The target is a HEPN domain-containing protein from the Microgenomates group.

Target sequence: MKMDQLIDKKKLKHPDFWFVKAHAYASACLFILEEFSRAIKDKDGENRTRLKEVTLSLSSVGATPYLVGISSELYMKGYLISKGEKPDALKRVGHNLKTIREKCATFGDPRFNDKDLIFLADTLGKYLMEDGGVRYPDKNDLPIYIPIFKNILNMFHKLSIEVSDTPAKGEDT

Starting minibinder sequence: SEEEERAAEIEKFKDILEEIIDFWEEVSEGGMDVSQEKMEEVNREFFKTLRKLAVLLEEEERDRRDRRDRRDRR

In silico complex, binder last:
């Protein structure tokens, strides 16, 4: 067995390894949402540099449901690791956001029963499990609930900081 | 004029998108009890408006580029 493979498996047992990747998707999503909001609030249309940004922002906002879905999955899996779940168990859970949220909620943190997170997990989780929506353009107007997406991603960022600041059980067993 | 009508439509569609974002904000803050069916209806209107706005903005940019190119050739 190669040393690199052992190190990679050990990283999967550490919540921060999941949070770093989740944060990358969250940051991209939040950037697109902020640029979109700025573009539609520009009432003058006088800023020529912003016309190119408006076109790009309108084109890219459709990616944000996928980014928030992937980010939420990784944040929640990182949380489950912090609660002692093993990486192999998370592999078997797969990508079902509803199931993953429900598992997170069993540990008593009321944030996992937030109505925005439940709505996202139940609605986007269904669409994201349907590969056709990702690959076939005639089925794929995924909902873009901008304030809900922002609230959920900000909540997960706070959660990930709290987990990282707390001594974790399940480290290296 | 055609340019004035397009500018007015652009601002109209931006206003509609802002209203939809404000609606989502009220839903998220718990100020409105809204069915999932209604939320999906509003999402369809969002994309319809977004597509119309994108077409108008691309037309506007093309026209501005064409006018600039004519000036630069003098």
């Amino acid at each position: 067995m190669k040393m690199d493979q052992l190190i990679d498996k050990k990283k999967l047992k550490h919540p921060d390894f999941w949070f770093v990747k989740a944060h990358a998707y969250a940051s991209a999503c939040l950037f697109i949402l902020e640029e979109f909001s700025r573009a539609i609030k520009d009432k003058d249309g006088e800023n020529r540099t912003r016309l190119k940004e408006v076109t790009l922002s309108l084109s890219s906002v459709g990616a944000t449901p996928y980014l928030v879905g992937i980010s939420s999955e990784l944040y929640m899996k990182g949380y489950l690791i912090s609660k002692g779940e093993k990486p192999d168990a998370l592999k078997r859970v797969g990508h079902n956001l509803k199931t993953i949220r429900e598992k997170c909620a069993t540990f008593g943190d009321p944030r996992f029963n937030d109505k925005d997170l439940i709505f996202l997990a139940d609605t986007l989780g269904k669409y994201l499990m349907e590969d056709g929506g990702v690959r076939y353009p005639d089925k794929n107007d995924l909902p873009i609930y901008i304030p809900i997406f922002k609230n959920i991603l900000n909540m997960f960022h706070k959660l990930s900081i709290e987990v990282s600041d707390t001594p974790a059980k399940g480290e290296d067993t | 004029s055609e340019e004035e009508e397009r500018a007015a439509e652009i601002e109209k569609f931006k206003d509609i998108l802002e209203e939809i974002i404000d609606f989502w904000e009220e839903v998220s803050e718990g100020g409105m009890d809204v069915s999932q069916e209604k939320m999906e209806e509003v999402n369809r209107e969002f994309f319809k408006t977004l597509r119309k706005l994108a077409v108008l903005l691309e037309e506007e940019e093309r026209d501005r580029r064409d006018r600039r190119d004519r000036r630069d050739r003098r």

All structures and binding effects here are computed estimates that only experiments could confirm.

Trial 1 changes the binder's Trp24 to Thr and Asn43 to Ile. Predicted association is strongly disfavored relative to the template, the best design so far, which stays. In the template, Trp24 on helix 1 lies against target Tyr145 and Pro147, while Asn43 on helix 2 touches Pro143 and hydrogen-bonds to the Ile144 backbone. The variant cannot be placed reliably, perhaps because both helices loosen their hold on this stretch.

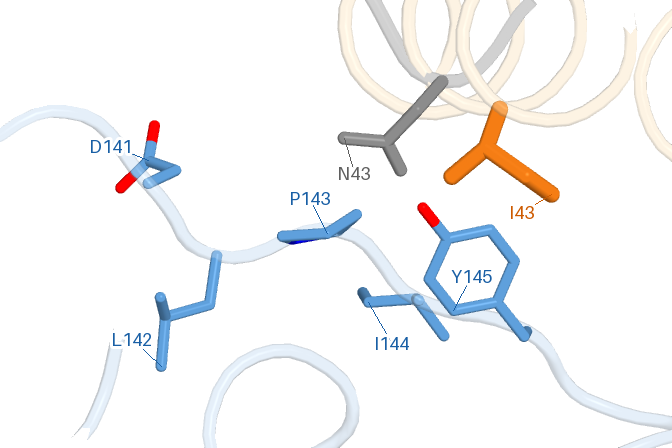
Asn43 to Ile beside target residues Asp141 through Tyr145, with the old side chain gray, the new one orange and the target's residues blue. Throughout, dashed lines are the polar contacts of just the one model drawn; a bond that most other predictions lack is treated as absent in the text.

Trial 2 combines Glu25 to Asp, Phe47 to Val, Arg51 to Lys and Glu61 to Phe. Modelling places it below the template, which is kept. Asp25 still meets target Pro147, Lys51 keeps the salt bridge to Asp141, and Phe61 gains contact with Leu51 and Lys52. However, the small Val47 no longer reaches target Leu142 or Ile144, and both salt bridges to target Lys43 disappear. These losses may outweigh the gain.

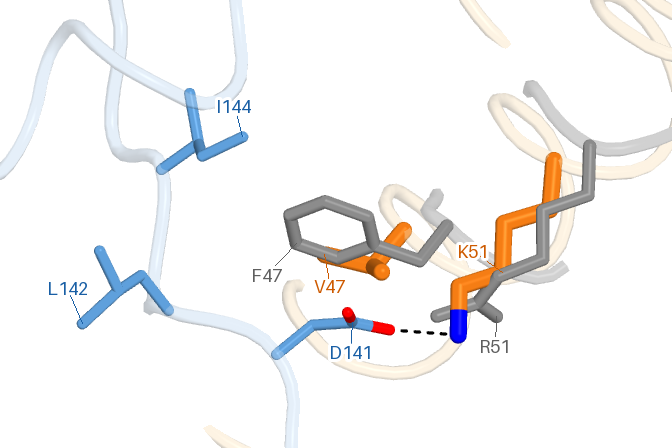
Phe47 to Val and Arg51 to Lys near target Asp141, Leu142 and Ile144.

Trial 3, Lys14 to Arg with Arg51 to Leu, is predicted to lower affinity and is dropped. The template's Lys14 rests on target Ile40 and hydrogen-bonds to the Asp42 backbone. Leucine cannot reproduce Arg51's salt bridge to target Asp141, but without a dependable pose neither replacement can be singled out.

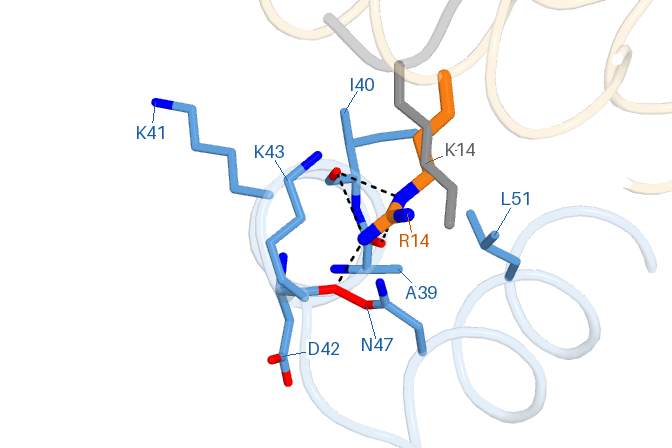
Lys14 to Arg near target Ile40, Asp42 and Lys43.

Trial 4 makes four replacements on helix 1: Glu11 to Tyr, Lys14 to Phe, Glu18 to Asp and Ser28 to Met. In this model they appear to leave the binder worse at binding, so the template stands. The original residues touch target Ile40 and Lys43 and make polar bonds to Asp42, Lys43, Asp116 and Asn151. Phenylalanine and methionine are poor substitutes for hydrogen-bond donors, though the variant's placement is too uncertain to confirm this explanation.

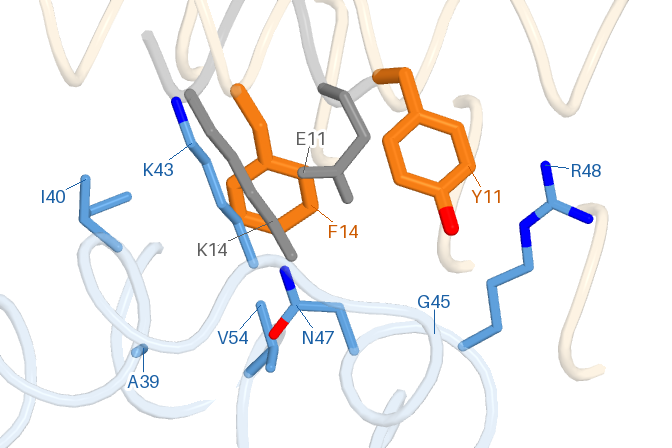
Lys14 to Phe and Glu11 to Tyr near target Ile40 and Lys43.

Trial 5 changes Glu25 to Gln and Glu61 to Leu. Computed association is favored over the template, and both replacements carry forward. Gln25 keeps the contact with target Pro147. Glu61 only grazed target Leu51, whereas Leu61 settles against it, and binder Leu57 now meets Val54. A nonpolar side chain plausibly suits this hydrophobic helix face better than a carboxylate, although the two replacements are not tested separately.

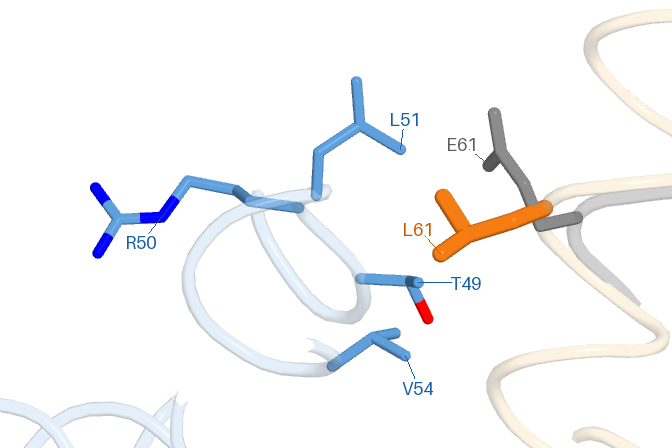
Glu61 to Leu near target Leu51 and Val54.

Trial 6 combines Leu17 to His, Gln36 to Tyr, Asn43 to Ile and Arg64 to Asp. The prediction puts it far below the template, and it is set aside. Leu17 had covered target Ile40, Gln36 had skimmed Thr123, Asn43 had touched Pro143, and Arg64 had sat near the like-charged Arg48. No reliable pose emerges. Polar histidine may suit Ile40 poorly, and Ile43 again appears in a much weaker variant, but neither effect is isolated.

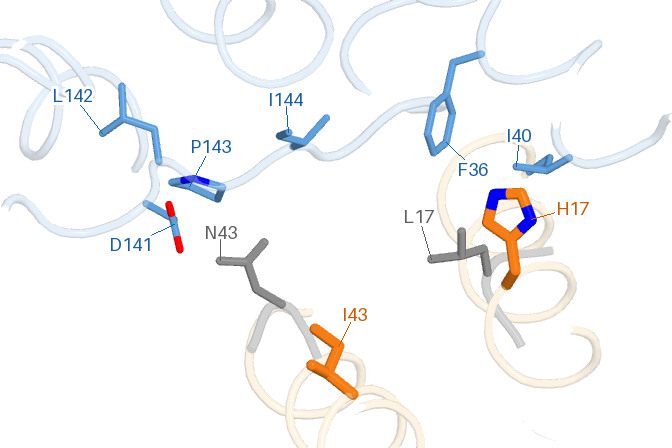
Asn43 to Ile and Leu17 to His, laid onto the earlier design's pose, near target Phe36, Ile40, Pro143 and Ile144.

Trial 7, Phe47 to Gln alone, is predicted to enhance affinity and becomes the template. The ring had rested on target Asp141, Leu142 and Ile144, while the new amide hydrogen-bonds to the Leu142 backbone. Loops often leave backbone groups free to pair, so a polar partner probably serves this site better than hydrophobic bulk. The gain comes even though binder Ser28 loses its bond to target Asn151.

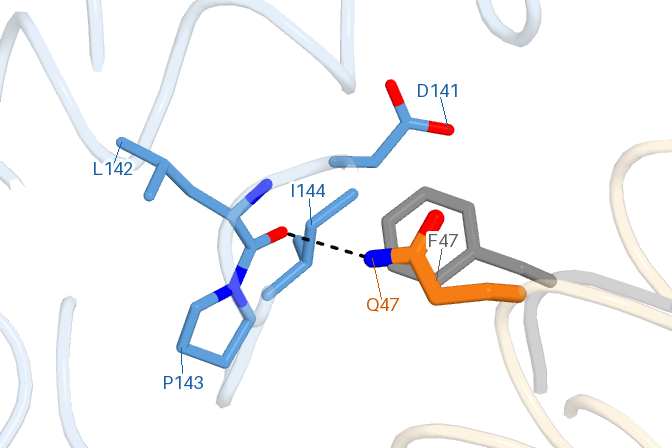
Phe47 to Gln beside target Asp141, Leu142, Pro143 and Ile144.

Trial 8 changes Arg64 to Ile, which in this model leaves the binder no better or worse at binding. Arg64, which is retained, touches target Leu51 and hydrogen-bonds to the Arg48 backbone, whereas isoleucine simply leans on Arg48. Either the contacts are of similar value or this end of helix 2 contributes little.

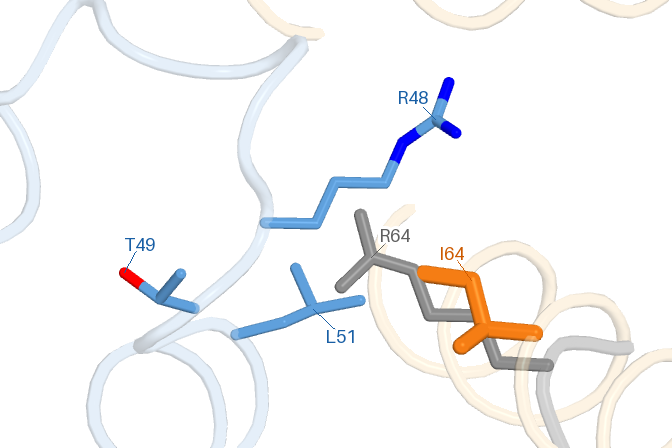
Arg64 to Ile near target Arg48, Thr49 and Leu51.

Trial 9 changes Trp24 to Gln and Gln36 to Arg. Predicted association is favored over the template, and both are adopted. Gln24 preserves tryptophan's contacts with target Tyr145 and Pro147 and adds hydrogen bonds to the backbones of Ile144 and Ile146. Gln36 hardly reached the target, but the longer, positive Arg36 forms a salt bridge with Asp122 and lies against Thr123. Either replacement, or both, could account for the gain.

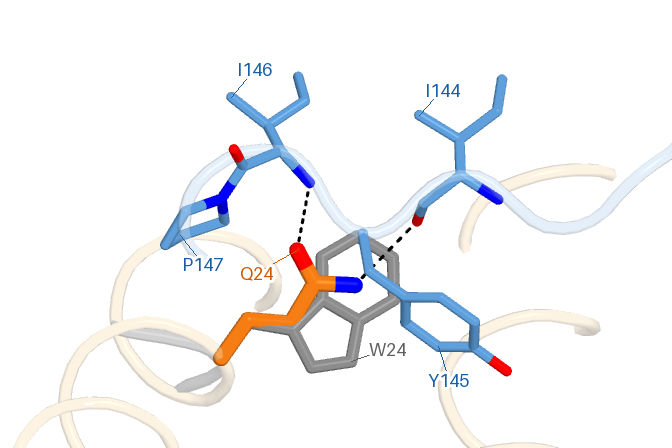
Trp24 to Gln beside target Ile144, Tyr145, Ile146 and Pro147.

Trial 10 pairs Leu53 to Phe with Arg64 to Asp. Modelling ranks it below the template, which remains. Phe53 adds target Val54 to its Leu58 contact, but binder Leu57 loses Leu58, possibly crowded by the ring. The short Asp64 gives up target Leu51 and finds no lasting partner. A new salt bridge from binder Glu60 to target Arg48 apparently does not compensate.

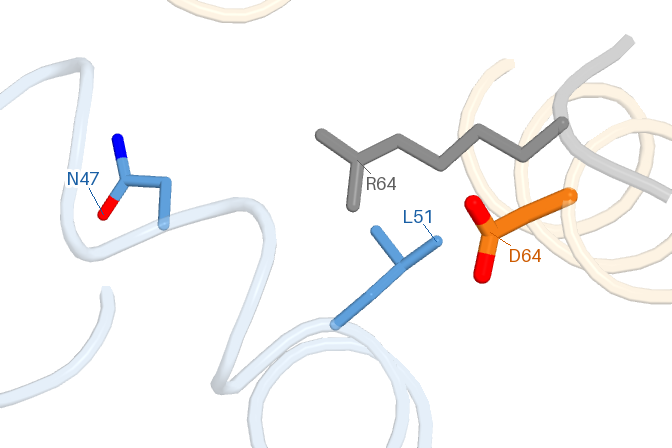
Arg64 to Asp near target Asn47 and Leu51.

Trial 11, with Ile21 to Tyr, Met39 to Arg, Asn43 to Met and Leu57 to Asn, is predicted to lower affinity sharply and is discarded. In the template, Ile21 meets target Ile146 and Pro147, Met39 meets Phe119 and Tyr145, Asn43 bonds to the Ile144 backbone, and Leu57 covers Leu51, Val54 and Leu58. The variant has no trustworthy pose. Putting polar or charged groups on three hydrophobic patches while removing a hydrogen bond may be too disruptive.

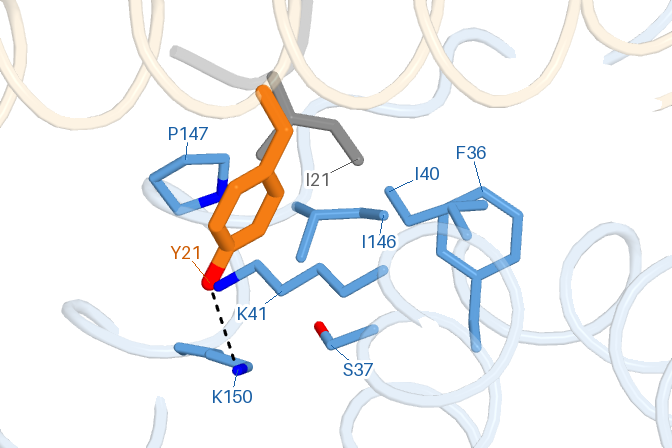
Ile21 to Tyr near target Phe36, Ile40, Ile146 and Pro147.

Trial 12 changes Lys14 to Trp and Leu53 to Val. In this model the binder appears far worse at binding, and the template is unchanged. Trp14 spreads over target Ala39, Ile40 and Val54, and its backbone partner is Ile40 where lysine's was Asp42. Val53 still touches target Leu58, while binder Ile21 shifts from Pro147 to Ile40. The bulky ring may displace helix 1, but these contacts do not explain so large a drop.

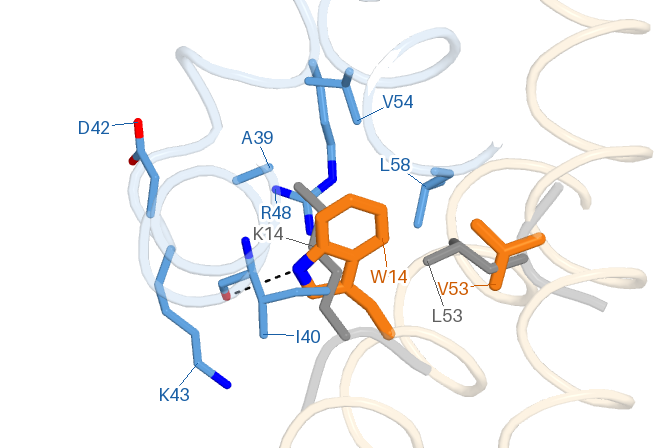
Lys14 to Trp and Leu53 to Val near target Ala39, Ile40, Asp42, Val54 and Leu58.

Trial 13 combines Glu18 to Ile, Ala54 to Leu, Leu57 to Phe and Glu60 to Gln. Computed association is favored over the template, and all four carry forward. Ile18 trades a salt bridge with target Lys43 for packing against Ile40 and Lys41. Leu54 reaches target Leu58 and Ser59, where alanine only brushed Leu58. Phe57 adds target Thr55 to leucine's contacts, and Gln60 stays on Leu51. Broader hydrophobic coverage is a likely reason, though the credit cannot be divided.

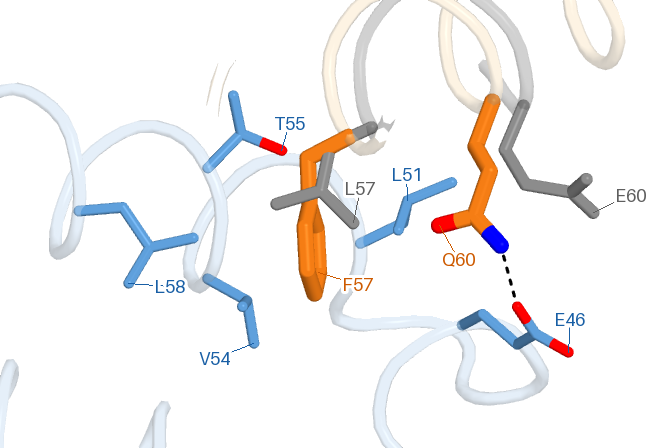
Leu57 to Phe and Glu60 to Gln near target Leu51, Val54, Thr55 and Leu58.

Trial 14 changes Ala7 to Asn, Lys14 to Val, Gln47 to Ala and Gln60 to Lys. The prediction places it below the template, which is retained. Position 7 has no steady partner either way, and Lys60 still touches target Leu51. Val14 keeps target Ile40 but loses the Asp42 backbone bond, Ala47 loses both Asp141 and the Leu142 bond, and binder Leu17 slips off Ile40. The shortened side chains at 14 and 47 probably cost the most.

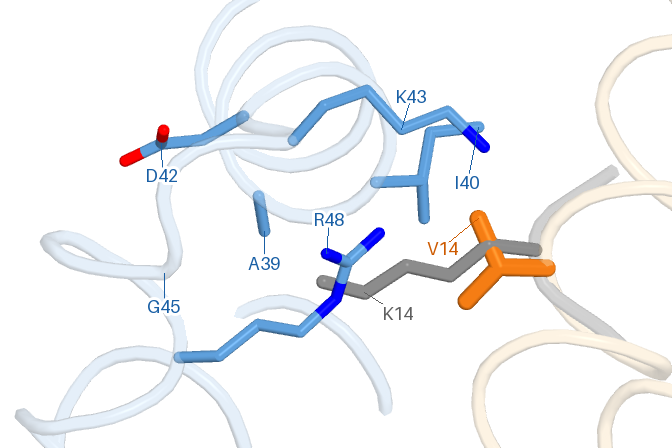
Lys14 to Val near target Ile40, Asp42 and Lys43.

Trial 15, Gln24 to Glu, is predicted to preserve affinity, and Gln24 stays. Glutamate still lies against target Tyr145 and Pro147 but, lacking an amide donor, loses both backbone hydrogen bonds. Meanwhile, binder Arg36 gains a bond to target Thr123, and the Met39 backbone gains one to Tyr145. Either these compensate or the bonds from position 24 matter less than they appear to.

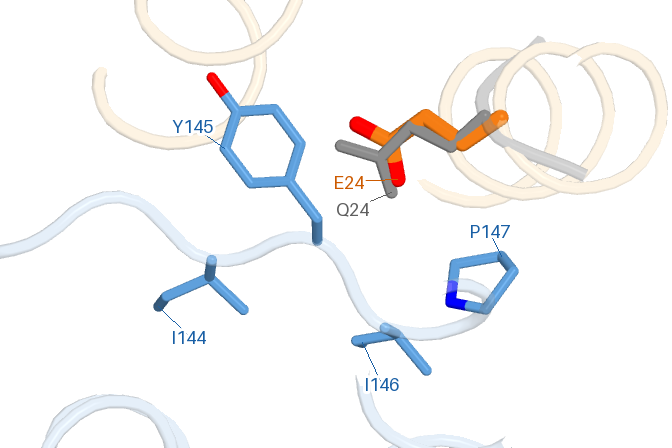
Gln24 to Glu beside target Ile144, Tyr145, Ile146 and Pro147.

The best design is the one from trial 13, which also carries the replacements from trials 5, 7 and 9. It has a confidently modelled interface and is predicted to bind far better than the start.

Final sequence: SEEEERAAEIEKFKDILIEIIDFQQEVSEGGMDVSREKMEEVNREFQKTLRKLLVLFEEQLRDRRDRRDRRDRR

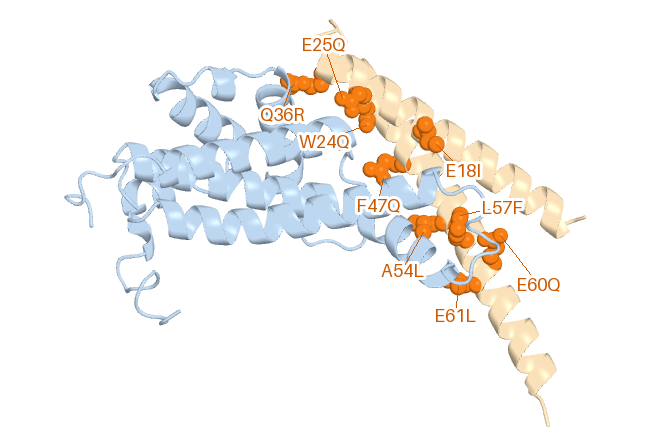
The final complex, with the target pale blue, the binder pale orange and side chains that differ from the start as orange spheres.

The predictions favor a binder that offers polar groups to the target's loop backbones and hydrophobic groups to its helices. Along the target's Asp141 to Pro147 stretch, the clearest preference is for glutamine over phenylalanine at binder position 47. Asn43 and Gln24 also bond to that backbone, though glutamate serves equally well at 24. Binder Arg51 and Arg36 supply positive charges for target Asp141 and Asp122, and Lys14 reaches the Asp42 backbone.

The favored hydrophobic surface sets binder Leu53, Leu54, Phe57 and Leu61 against the target's Leu51 to Ser59 helix face. Binder Leu17 and Ile18 cover target Ile40, Ile21 meets Ile146 and Pro147, Met39 meets Phe119 and Tyr145, and Phe46 and Leu50 meet Phe36. Position 64 accepts arginine or isoleucine.

The predictions argue against replacing Lys14 or Asn43, shrinking position 47, moving away from leucine at 53, putting aspartate at 64, or placing polar residues on the hydrophobic patches. These cautions all come from combined replacements, so each is tentative.